The target is holo-[acyl-carrier-protein] synthase from Actinomycetota, an enzyme that attaches a phosphopantetheine arm to acyl carrier protein. The binder is a nanobody, with each chain numbered sequentially rather than by an antibody scheme.

Target sequence: MIRGIGVDAVDIERFRTSLGRTPSMRGRLFTEQELADVAEQVDQVRSLAARFAAREAVMKAMGLGLGAFGFHEVWVSRSTSGAPLLHVTGRAAELAVDRGITSWHLSLTHTDLVAIAYVVAE

Starting nanobody: EVQLVESGGGLVQPGGSLRLSCAASGFTDGFIYAAWFRQAPGKEREGVSGISIFSGSTYYADSVKGRFTISSDNAKNTVYLQMNSLRPEDTAVYYCARSTGTDPSLVNPSTWDYWGKGTLVTVSS

Co-folded model of the target and the binder:
Amino acid sequence: MIRGIGVDAVDIERFRTSLGRTPSMRGRLFTEQELADVAEQVDQVRSLAARFAAREAVMKAMGLGLGAFGFHEVWVSRSTSGAPLLHVTGRAAELAVDRGITSWHLSLTHTDLVAIAYVVAE
Amino acid sequence: EVQLVESGGGLVQPGGSLRLSCAASGFTDGFIYAAWFRQAPGKEREGVSGISIFSGSTYYADSVKGRFTISSDNAKNTVYLQMNSLRPEDTAVYYCARSTGTDPSLVNPSTWDYWGKGTLVTVSS
């Protein structure tokens, strides 16, 4: 049974500009694993914007307000096939349990302009 | 030192509109979220609206949904609150707030790092 759906879109150039203003922001928003996963990419910002969108998509899927959990509590890894996998921990996991959520599904995509995350909570 | 300066408050009749602005200066760490709070006489400060600086995603208290619109101009480090269809119960001092953290709360003002001095909005006949 689907408990929630969340979609978020992030303007890539807006995100690039915001990250550039604050060099420390990468570590504040993303886990070491996420930063490592994109480290070899020529333009990391598209992938990071999609991972940021994943956090916001999770908030929307649970009907949560602004800042309901920390950004290191929800993060994205890659499977061996390269598919994105969503991890929900800490306070975010507690909120998910309260809502009867037992599993998460994630899809990420981006163009030159927009990064999108789509999340289904079951 | 971080300074947040609100402007745009004033006296308006019920059904009227006002646009509040909040400009930020003096910061070295970027903000993740911005918000507007309000405090009516004799009441606790309550969250009105918030915005993610990075994505532009917006959040609203139920009492203002459909009437208020939050926006940001990141190049100017300025956040706006367009208030339409104002009601007498909207009368309050409006404060802008900013957070460098990832988990501030619109229901807990103490989770916000920086505050402006406030601008008074009075909705009265």
């Amino acid at each position: 049974m689907i408990r929630g759906i969340g979609v978020d879109a992030v303007d890539i150039e807006r995100f690039r500009t915001s990250l550039g203003r604050t060099p420390s922001m990468r570590g504040r928003l993303f886990t070491e694993q996420e930063l490592a996963d994109v480290a070899e990419q020529v333009d990391q910002v598209r992938s990071l914007a999609a991972r940021f969108a994943a956090r916001e998509a999770v908030m929307k899927a649970m009907g949560l307000g602004l800042g309901a959990f920390g950004f290191h509590e929800v993060w994205v890894s890659r499977s061996t096939s390269g598919a994105p996998l969503l991890h929900v921990t800490g306070r975010a996991a507690e909120l998910a349990v309260d809502r009867g959520i037992t599993s998460w599904h994630l899809s990420l995509t981006h163009t030159d302009l927009v990064a999108i995350a789509y999340v289904v909570a079951e | 030192e971080v300074q947040l300066v609100e402007s745009g408050g004033g006296l308006v009749q019920p059904g009227g509109s006002l646009r509040l602005s909040c400009a930020a200066s003096g910061f070295t760490d970027g903000f993740i979220y911005a918000a507007w709070f309000r405090q009516a006489p004799g009441k606790e400060r309550e969250g009105v609206s918030g915005i993610s600086i990075f994505s532009g995603s917006t959040y609203y208290a139920d009492s203002v949904k459909g009437r208020f619109t939050i926006s940001s101009d990141n190049a100017k480090n300025t956040v706006y609150l367009q208030m339409n269809s104002l009601r007498p119960e909207d009368t309050a001092v409006y404060y802008c707030a900013r957070s460098t953290g990832t988990d501030p709360s619109l229901v807990n003002p103490s989770t916000w790092d920086y505050w402006g001095k406030g601008t008074l909005v009075t909705v009265s006949s």

The target's site includes a hydrophobic patch on its helices (Phe15, Met25, Leu29, Phe52), charged neighbors (Asp8, Arg14, Arg28, Glu56), and a loop-rich stretch from Gly65 to Phe71. Every structure and outcome here is computed, not measured. Each variant is built on the baseline, the best design so far, and is set aside unless it replaces it.

## Variant 1: CDR3

Q: The binder's Thr102 packs against the target's Gly70 and Phe71 and hydrogen-bonds to the Phe71 backbone. Does T102D make a worse binder?

A: No, predicted binding is about the same. Asp102 loses Gly70 but keeps both Phe71 contacts, which may be what counts here.

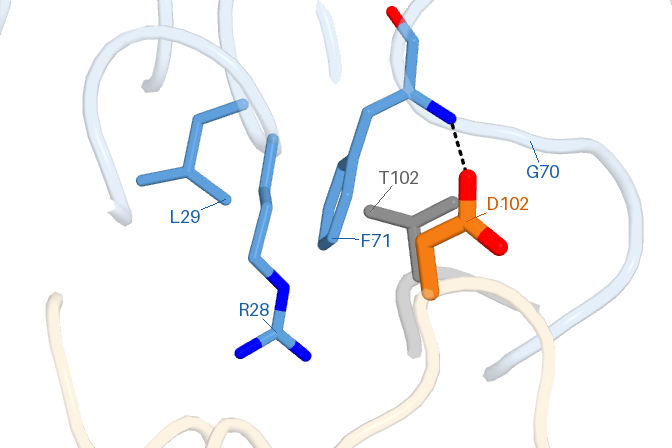
T102D near the target's Gly70 and Phe71, with the old side chain gray, the new one orange and target residues blue. Only one of the repeated predictions is pictured each time, with dashes for its possible hydrogen bonds; the description keeps to bonds found in a majority of the models.

## Variant 2: CDR2

Q: The binder's Ser55 touches the target's Phe52 and hydrogen-bonds to Glu56, while its Tyr59 rests on Gly65 and Leu66. What happens with S55K+Y59L?

A: Predicted binding decreases. Lys55 forms a salt bridge with the target's Asp8 but sits near its like-charged Lys60, and the binder's positions 55 and 57 both lose hydrogen bonds to Glu56. Leu59 only grazes Leu66, so either change could be responsible.

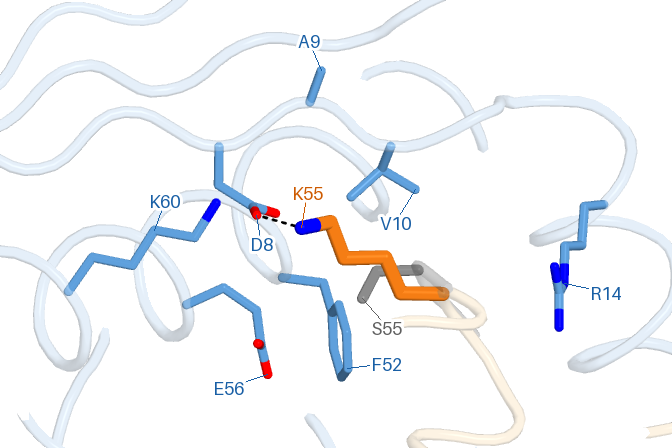
S55K among the target's Asp8, Glu56 and Lys60.

## Variant 3: CDR2

Q: The binder's Ser52 hydrogen-bonds to the target's Glu56, and its Phe54 covers the hydrophobic patch, Ser18 and Leu19. How does S52I+F54V look?

A: Promising: predicted binding improves, and both changes enter the baseline. Ile52 trades the hydrogen bond for packing against the target's Phe52, Glu56 and Leu66, while Val54 still reaches much of the patch. Two branched hydrophobic residues may fit this surface better together.

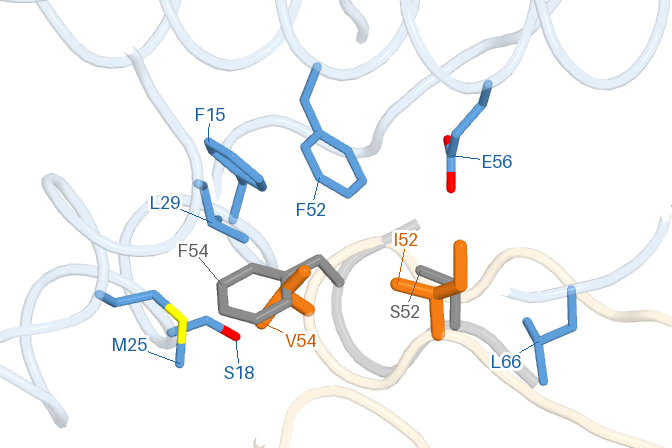
S52I+F54V against the target's Phe15, Met25, Phe52, Glu56 and Leu66.

## Variant 4: CDR2

Q: The binder's Tyr59 lies on the target's Gly65 and Leu66. Would Y59M tighten or loosen the grip?

A: Neither, the prediction says. Methionine covers the same residues, suggesting that the ring is dispensable.

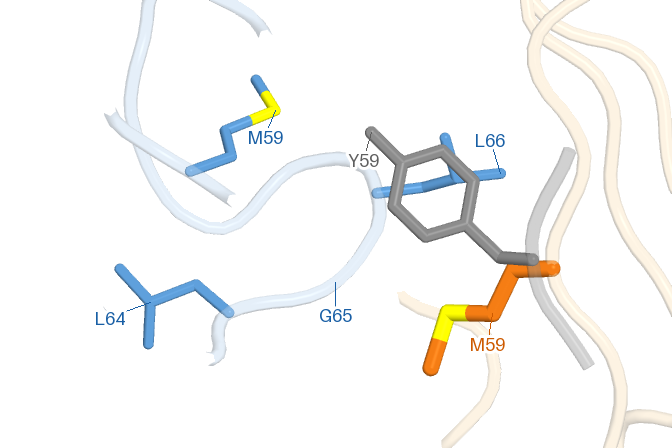
Y59M beside the target's Gly65 and Leu66.

## Variant 5: all three loops

Q: The binder's Gly30 backbone hydrogen-bonds to the target's Arg28, Tyr33 contacts Leu66 and Phe71, Ile51 grazes Arg14 and Leu66, and Asp103 grazes Gly67. Is the binder worse after G30A+Y33F+I51Y+D103G?

A: No, it is predicted to bind about as well. Ala30 adds contact with the target's Thr22, Tyr51 hydrogen-bonds to Arg14, and Phe33 preserves the ring's packing. The additions may be minor, or offset by the binder's Tyr59 leaving Gly65.

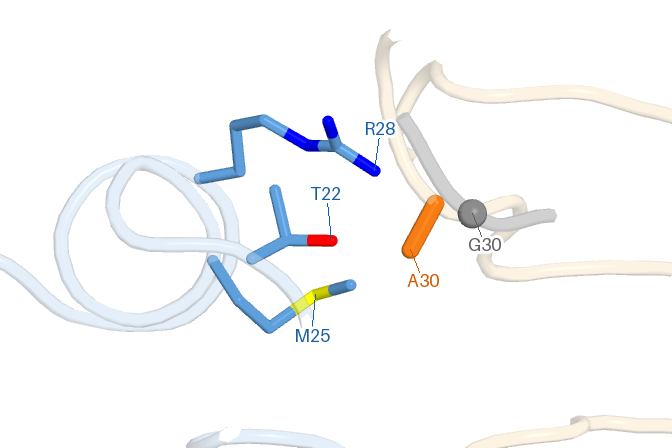
G30A near the target's Thr22, Met25 and Arg28.

## Variant 6: CDR1

Q: The binder's Phe31 brushes the target's Met25, and its Tyr33 leans on Leu66 and Phe71. What follows from F31K+Y33N?

A: Modelled binding drops. Lys31 finds no stable partner, and Asn33 hardly reaches Leu66. Since Tyr33 made more contact, losing its ring is the likelier cause.

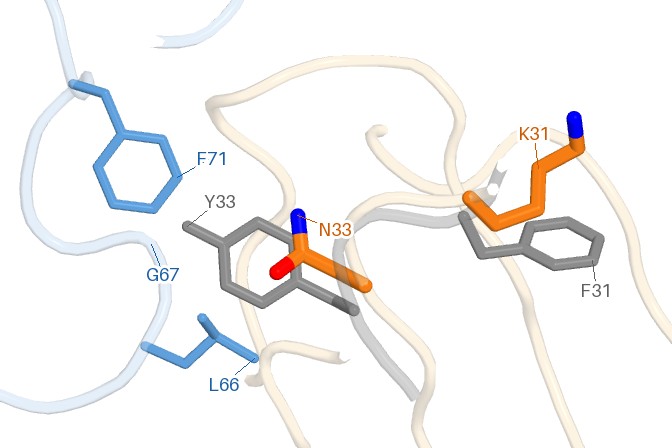
F31K+Y33N, with the target's Leu66, Gly67 and Phe71.

## Variant 7: CDR2 and CDR3

Q: The binder's Gly50 and Pro104 skim the target's Leu66, with Pro104 also near Gly67. Its Tyr59 contacts Gly65 and Leu66, and Thr102 contacts Phe71. How does G50L+Y59M+T102D+P104V look?

A: Good: computed binding improves, and all four changes join the baseline. Leu50 packs on the target's Leu66, and Val104 makes a backbone-to-backbone hydrogen bond with Gly67, plausibly using the NH that proline lacks. Met59 touches Gly65, and Asp102 touches Gly70 and Phe71. Those two were neutral alone, which points toward Leu50 and Val104 without isolating either.

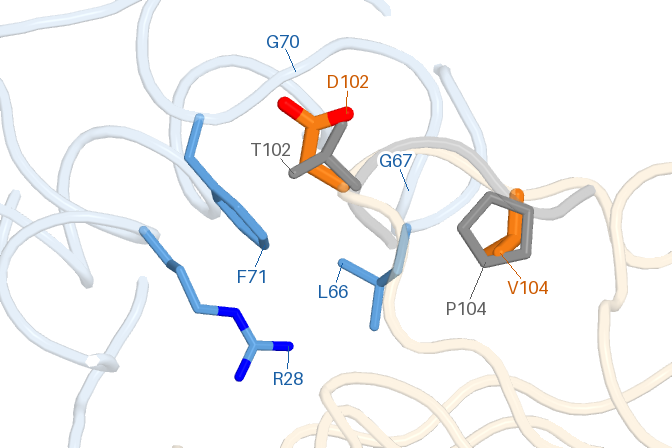
T102D+P104V along the target's Leu66, Gly67, Gly70 and Phe71.

## Variant 8: all three loops

Q: The binder's Tyr33 contacts the target's Gly67 and Phe71, and Met59 contacts Gly65. The backbones of its Ile53 and Val104 hydrogen-bond to Arg14 and Gly67, respectively. Would Y33I+I53Q+M59Q+V104H tighten or loosen the grip?

A: Loosen it, in the model. Gln53 keeps its bond and Gln59 gains one to the target's Leu66 backbone, but Ile33 loses Phe71 and His104 loses the Gly67 bond. The losses apparently dominate.

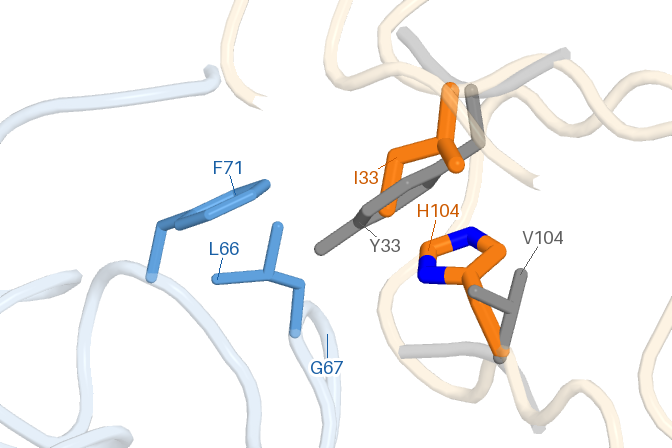
Y33I+V104H near the target's Leu66, Gly67 and Phe71.

## Variant 9: CDR1

Q: The binder's Asp29 backbone hydrogen-bonds to the target's Arg28, and its Ile32 nestles against Met25, Arg28 and Phe71. Does D29N+I32R make a worse binder?

A: Yes, predicted binding is far worse, and the model cannot place the nanobody reliably. With no contacts to read, one guess is that the pair removes a negative charge and adds a positive one near Arg28, while sacrificing hydrophobic packing.

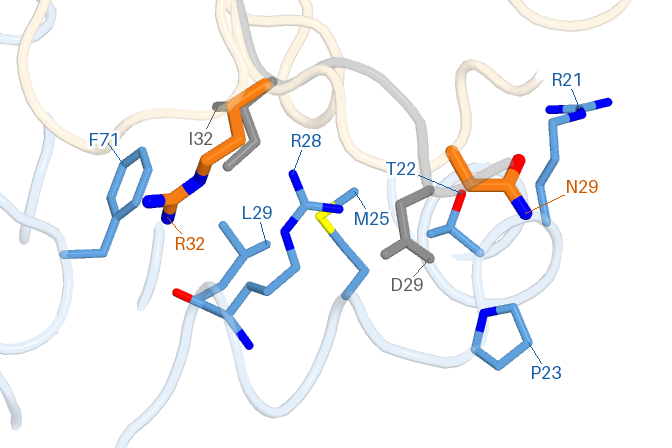
D29N+I32R laid onto the baseline's pose, near the target's Met25, Arg28 and Phe71.

## Variant 10: CDR3

Q: The binder's Asp103 rests against the target's Phe69. What happens with D103H?

A: Predicted binding stays put. His103 contacts the target's Ala68 instead, seemingly an even trade.

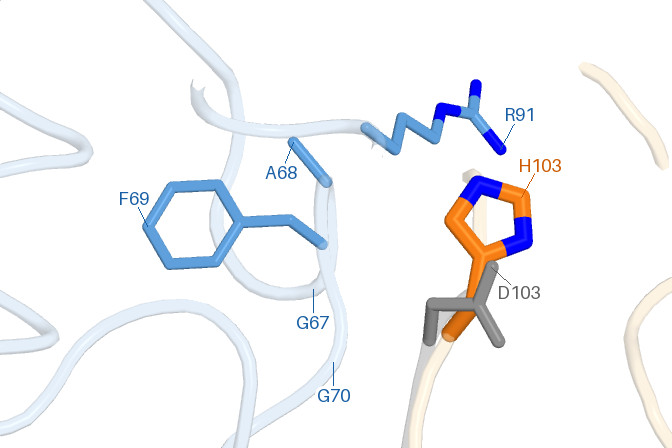
D103H beside the target's Ala68 and Phe69.

## Variant 11: all three loops

Q: The backbones of the binder's Gly30 and Val104 bond to the target's Arg28 and Gly67, respectively. Its Ile32 touches Met25, Arg28 and Phe71, and Val54 sits in the hydrophobic patch. How does G30A+I32D+V54K+V104Y look?

A: Very poor: predicted binding deteriorates sharply, and no trustworthy pose emerges. Burying charges at 32 and 54 would be costly, though the four changes cannot be separated.

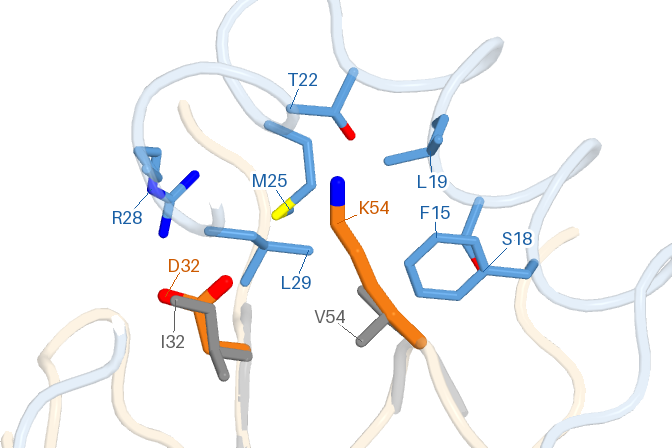
I32D+V54K laid onto the baseline's pose, near the target's Phe15, Met25, Arg28 and Leu29.

## Variant 12: CDR2 and CDR3

Q: The binder's Ile51 grazes the target's Arg14, Val54 occupies the patch, Met59 touches Gly65, and Val104 bonds to Gly67. Would I51Y+V54L+M59L+V104Q tighten or loosen the grip?

A: Loosen it greatly, by prediction. Leu54 and Leu59 keep the same partners, and Tyr51 hydrogen-bonds to Arg14 while the binder's Ser72 stops doing so. Gln104 loses the Gly67 bond, and the binder's Tyr33 and Ile52 slip off Gly67 and Leu66. A poorer fit along that target loop may explain the drop.

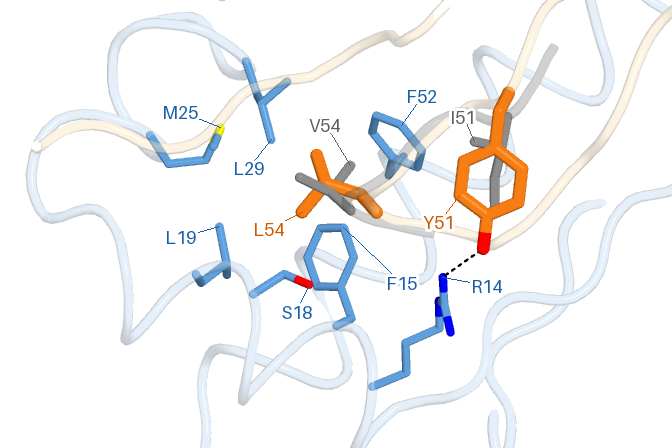
I51Y+V54L near the target's Arg14, Phe15, Met25 and Phe52.

## Variant 13: CDR2

Q: The binder's Ser57 hydrogen-bonds to the target's Glu56. Is the binder worse after S57R?

A: Yes, it is expected to bind less well. Arg57 forms a salt bridge with the target's Asp8 but gives up the Glu56 hydrogen bond and approaches Lys60. As with Lys55, a nearby like charge may undercut the salt bridge.

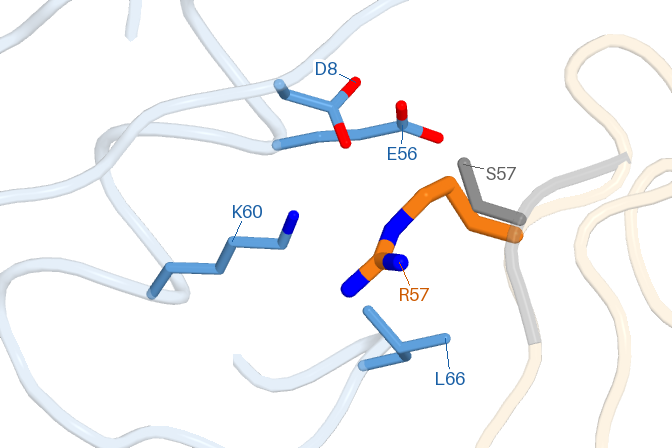
S57R among the target's Asp8, Glu56, Lys60 and Leu66.

## Variant 14: CDR1 and CDR3

Q: The binder's Tyr33 contacts the target's Gly67 and Phe71, and its Asp102 contacts Gly70 and Phe71. What does Y33Q+D102Q do?

A: Computed binding falls. Gln102 keeps its packing and adds hydrogen bonds to the target's Arg28 and Phe71 backbones, but Gln33 makes no lasting contact. Suspicion again falls on the missing ring.

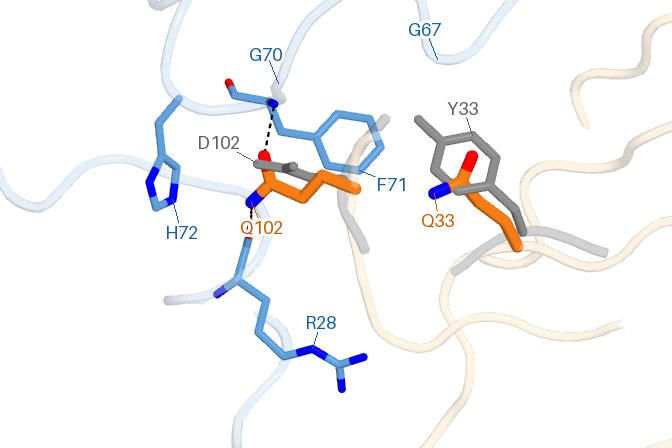
Y33Q+D102Q near the target's Arg28, Gly67, Gly70 and Phe71.

## Variant 15: CDR3

Q: The binder's Asp103 lies against the target's Phe69. How does D103V look?

A: Favorable: predicted binding improves, and Val103 enters the baseline. It keeps the Phe69 contact, while the binder's Asp102 gains a hydrogen bond to the Phe71 backbone. A compact hydrophobic group probably suits that aromatic neighbor. Removing the charge seems insufficient by itself, since histidine brought no gain.

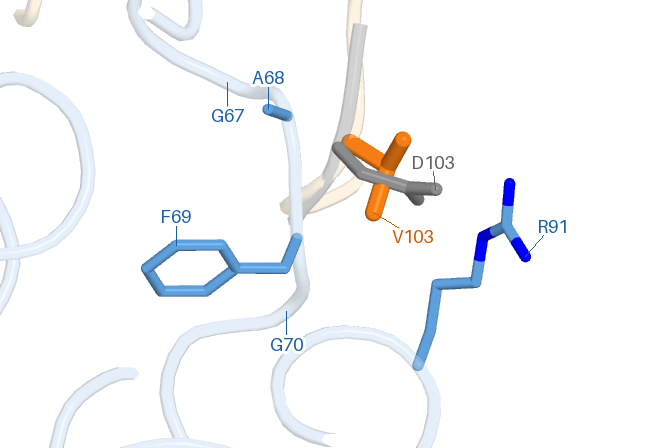
D103V beside the target's Ala68, Phe69 and Gly70.

## Variant 16: CDR2 and CDR3

Q: The binder's Val54 sits in the patch, and its Asp102 packs against the target's Gly70 and Phe71, bonding to the latter's backbone. Would V54F+D102T, restoring two starting residues, tighten or loosen the grip?

A: The model has it loosening. Phe54 reaches the target's Leu19 but loses Phe52, and Thr102 retains only its Phe71 packing. Threonine and aspartate were interchangeable earlier, so the ring's bulk is the likelier problem.

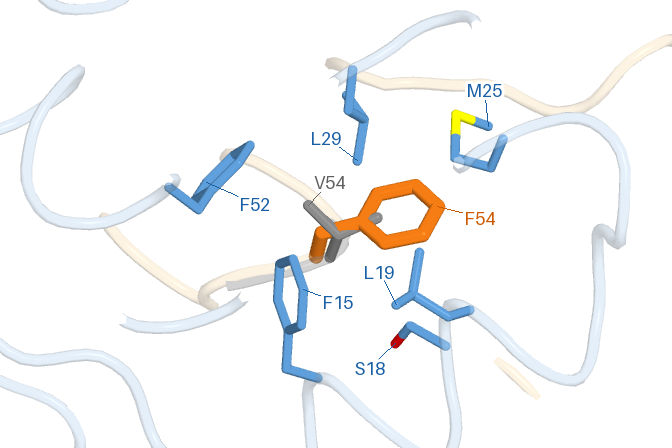
V54F against the target's Phe15, Leu19, Met25 and Phe52.

## Variant 17: CDR2

Q: The binder's Ser55 touches the target's Val10 and Phe52 and hydrogen-bonds to Glu56. Does S55L make a worse binder?

A: Yes, predicted binding is far worse. Leu55 adds contact with the target's Phe15 but cannot hydrogen-bond to Glu56, and the binder's Val54 loses Phe15 and Phe52. Leucine appears to crowd its neighbor while removing a useful hydroxyl.

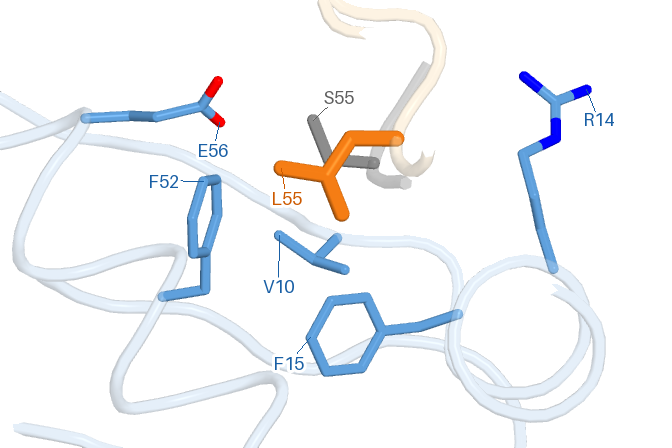
S55L among the target's Val10, Phe15, Phe52 and Glu56.

## What this target wants

The best design is variant 15, carrying G50L+S52I+F54V+Y59M+T102D+D103V+P104V. It has a confidently modelled interface and is predicted to bind far better than the start.

Final nanobody: EVQLVESGGGLVQPGGSLRLSCAASGFTDGFIYAAWFRQAPGKEREGVSLIIIVSGSTMYADSVKGRFTISSDNAKNTVYLQMNSLRPEDTAVYYCARSTGDVVSLVNPSTWDYWGKGTLVTVSS

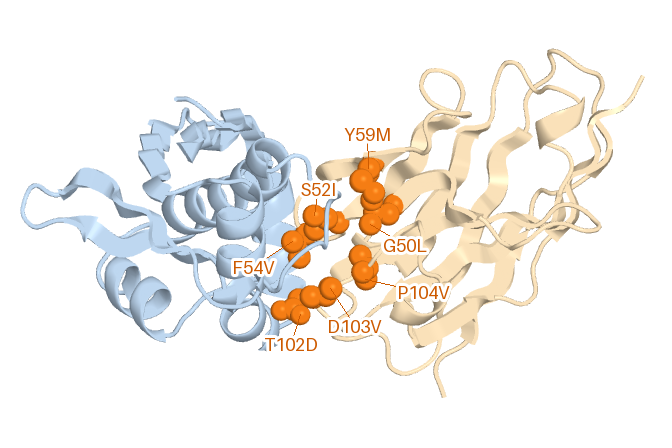
The final complex, with the target pale blue, the binder pale orange and changed side chains as orange spheres.

The predictions favor branched hydrophobic residues at the binder's core: Ile32 and Val54 on the helical patch, Ile52 against the target's Phe52 and Leu66, and Leu50 on Leu66. Beside them, they favor small hydroxyl side chains at 55 and 57 that hydrogen-bond to the target's Glu56.

Along the target's loop, they favor an aromatic ring at binder position 33 against Phe71, valine at 103 against Phe69, and valine at 104 bonding to the Gly67 backbone. Position 59 accepts tyrosine or methionine, and 102 fares well with aspartate.

They disfavor charges at 32 and 54, positive residues near the target's Lys60, bulk at 54 or 55, and losing the ring at 33. Only the lessons at 55, 57, 59, 102 and 103 draw on single changes; the rest are inferred from combinations.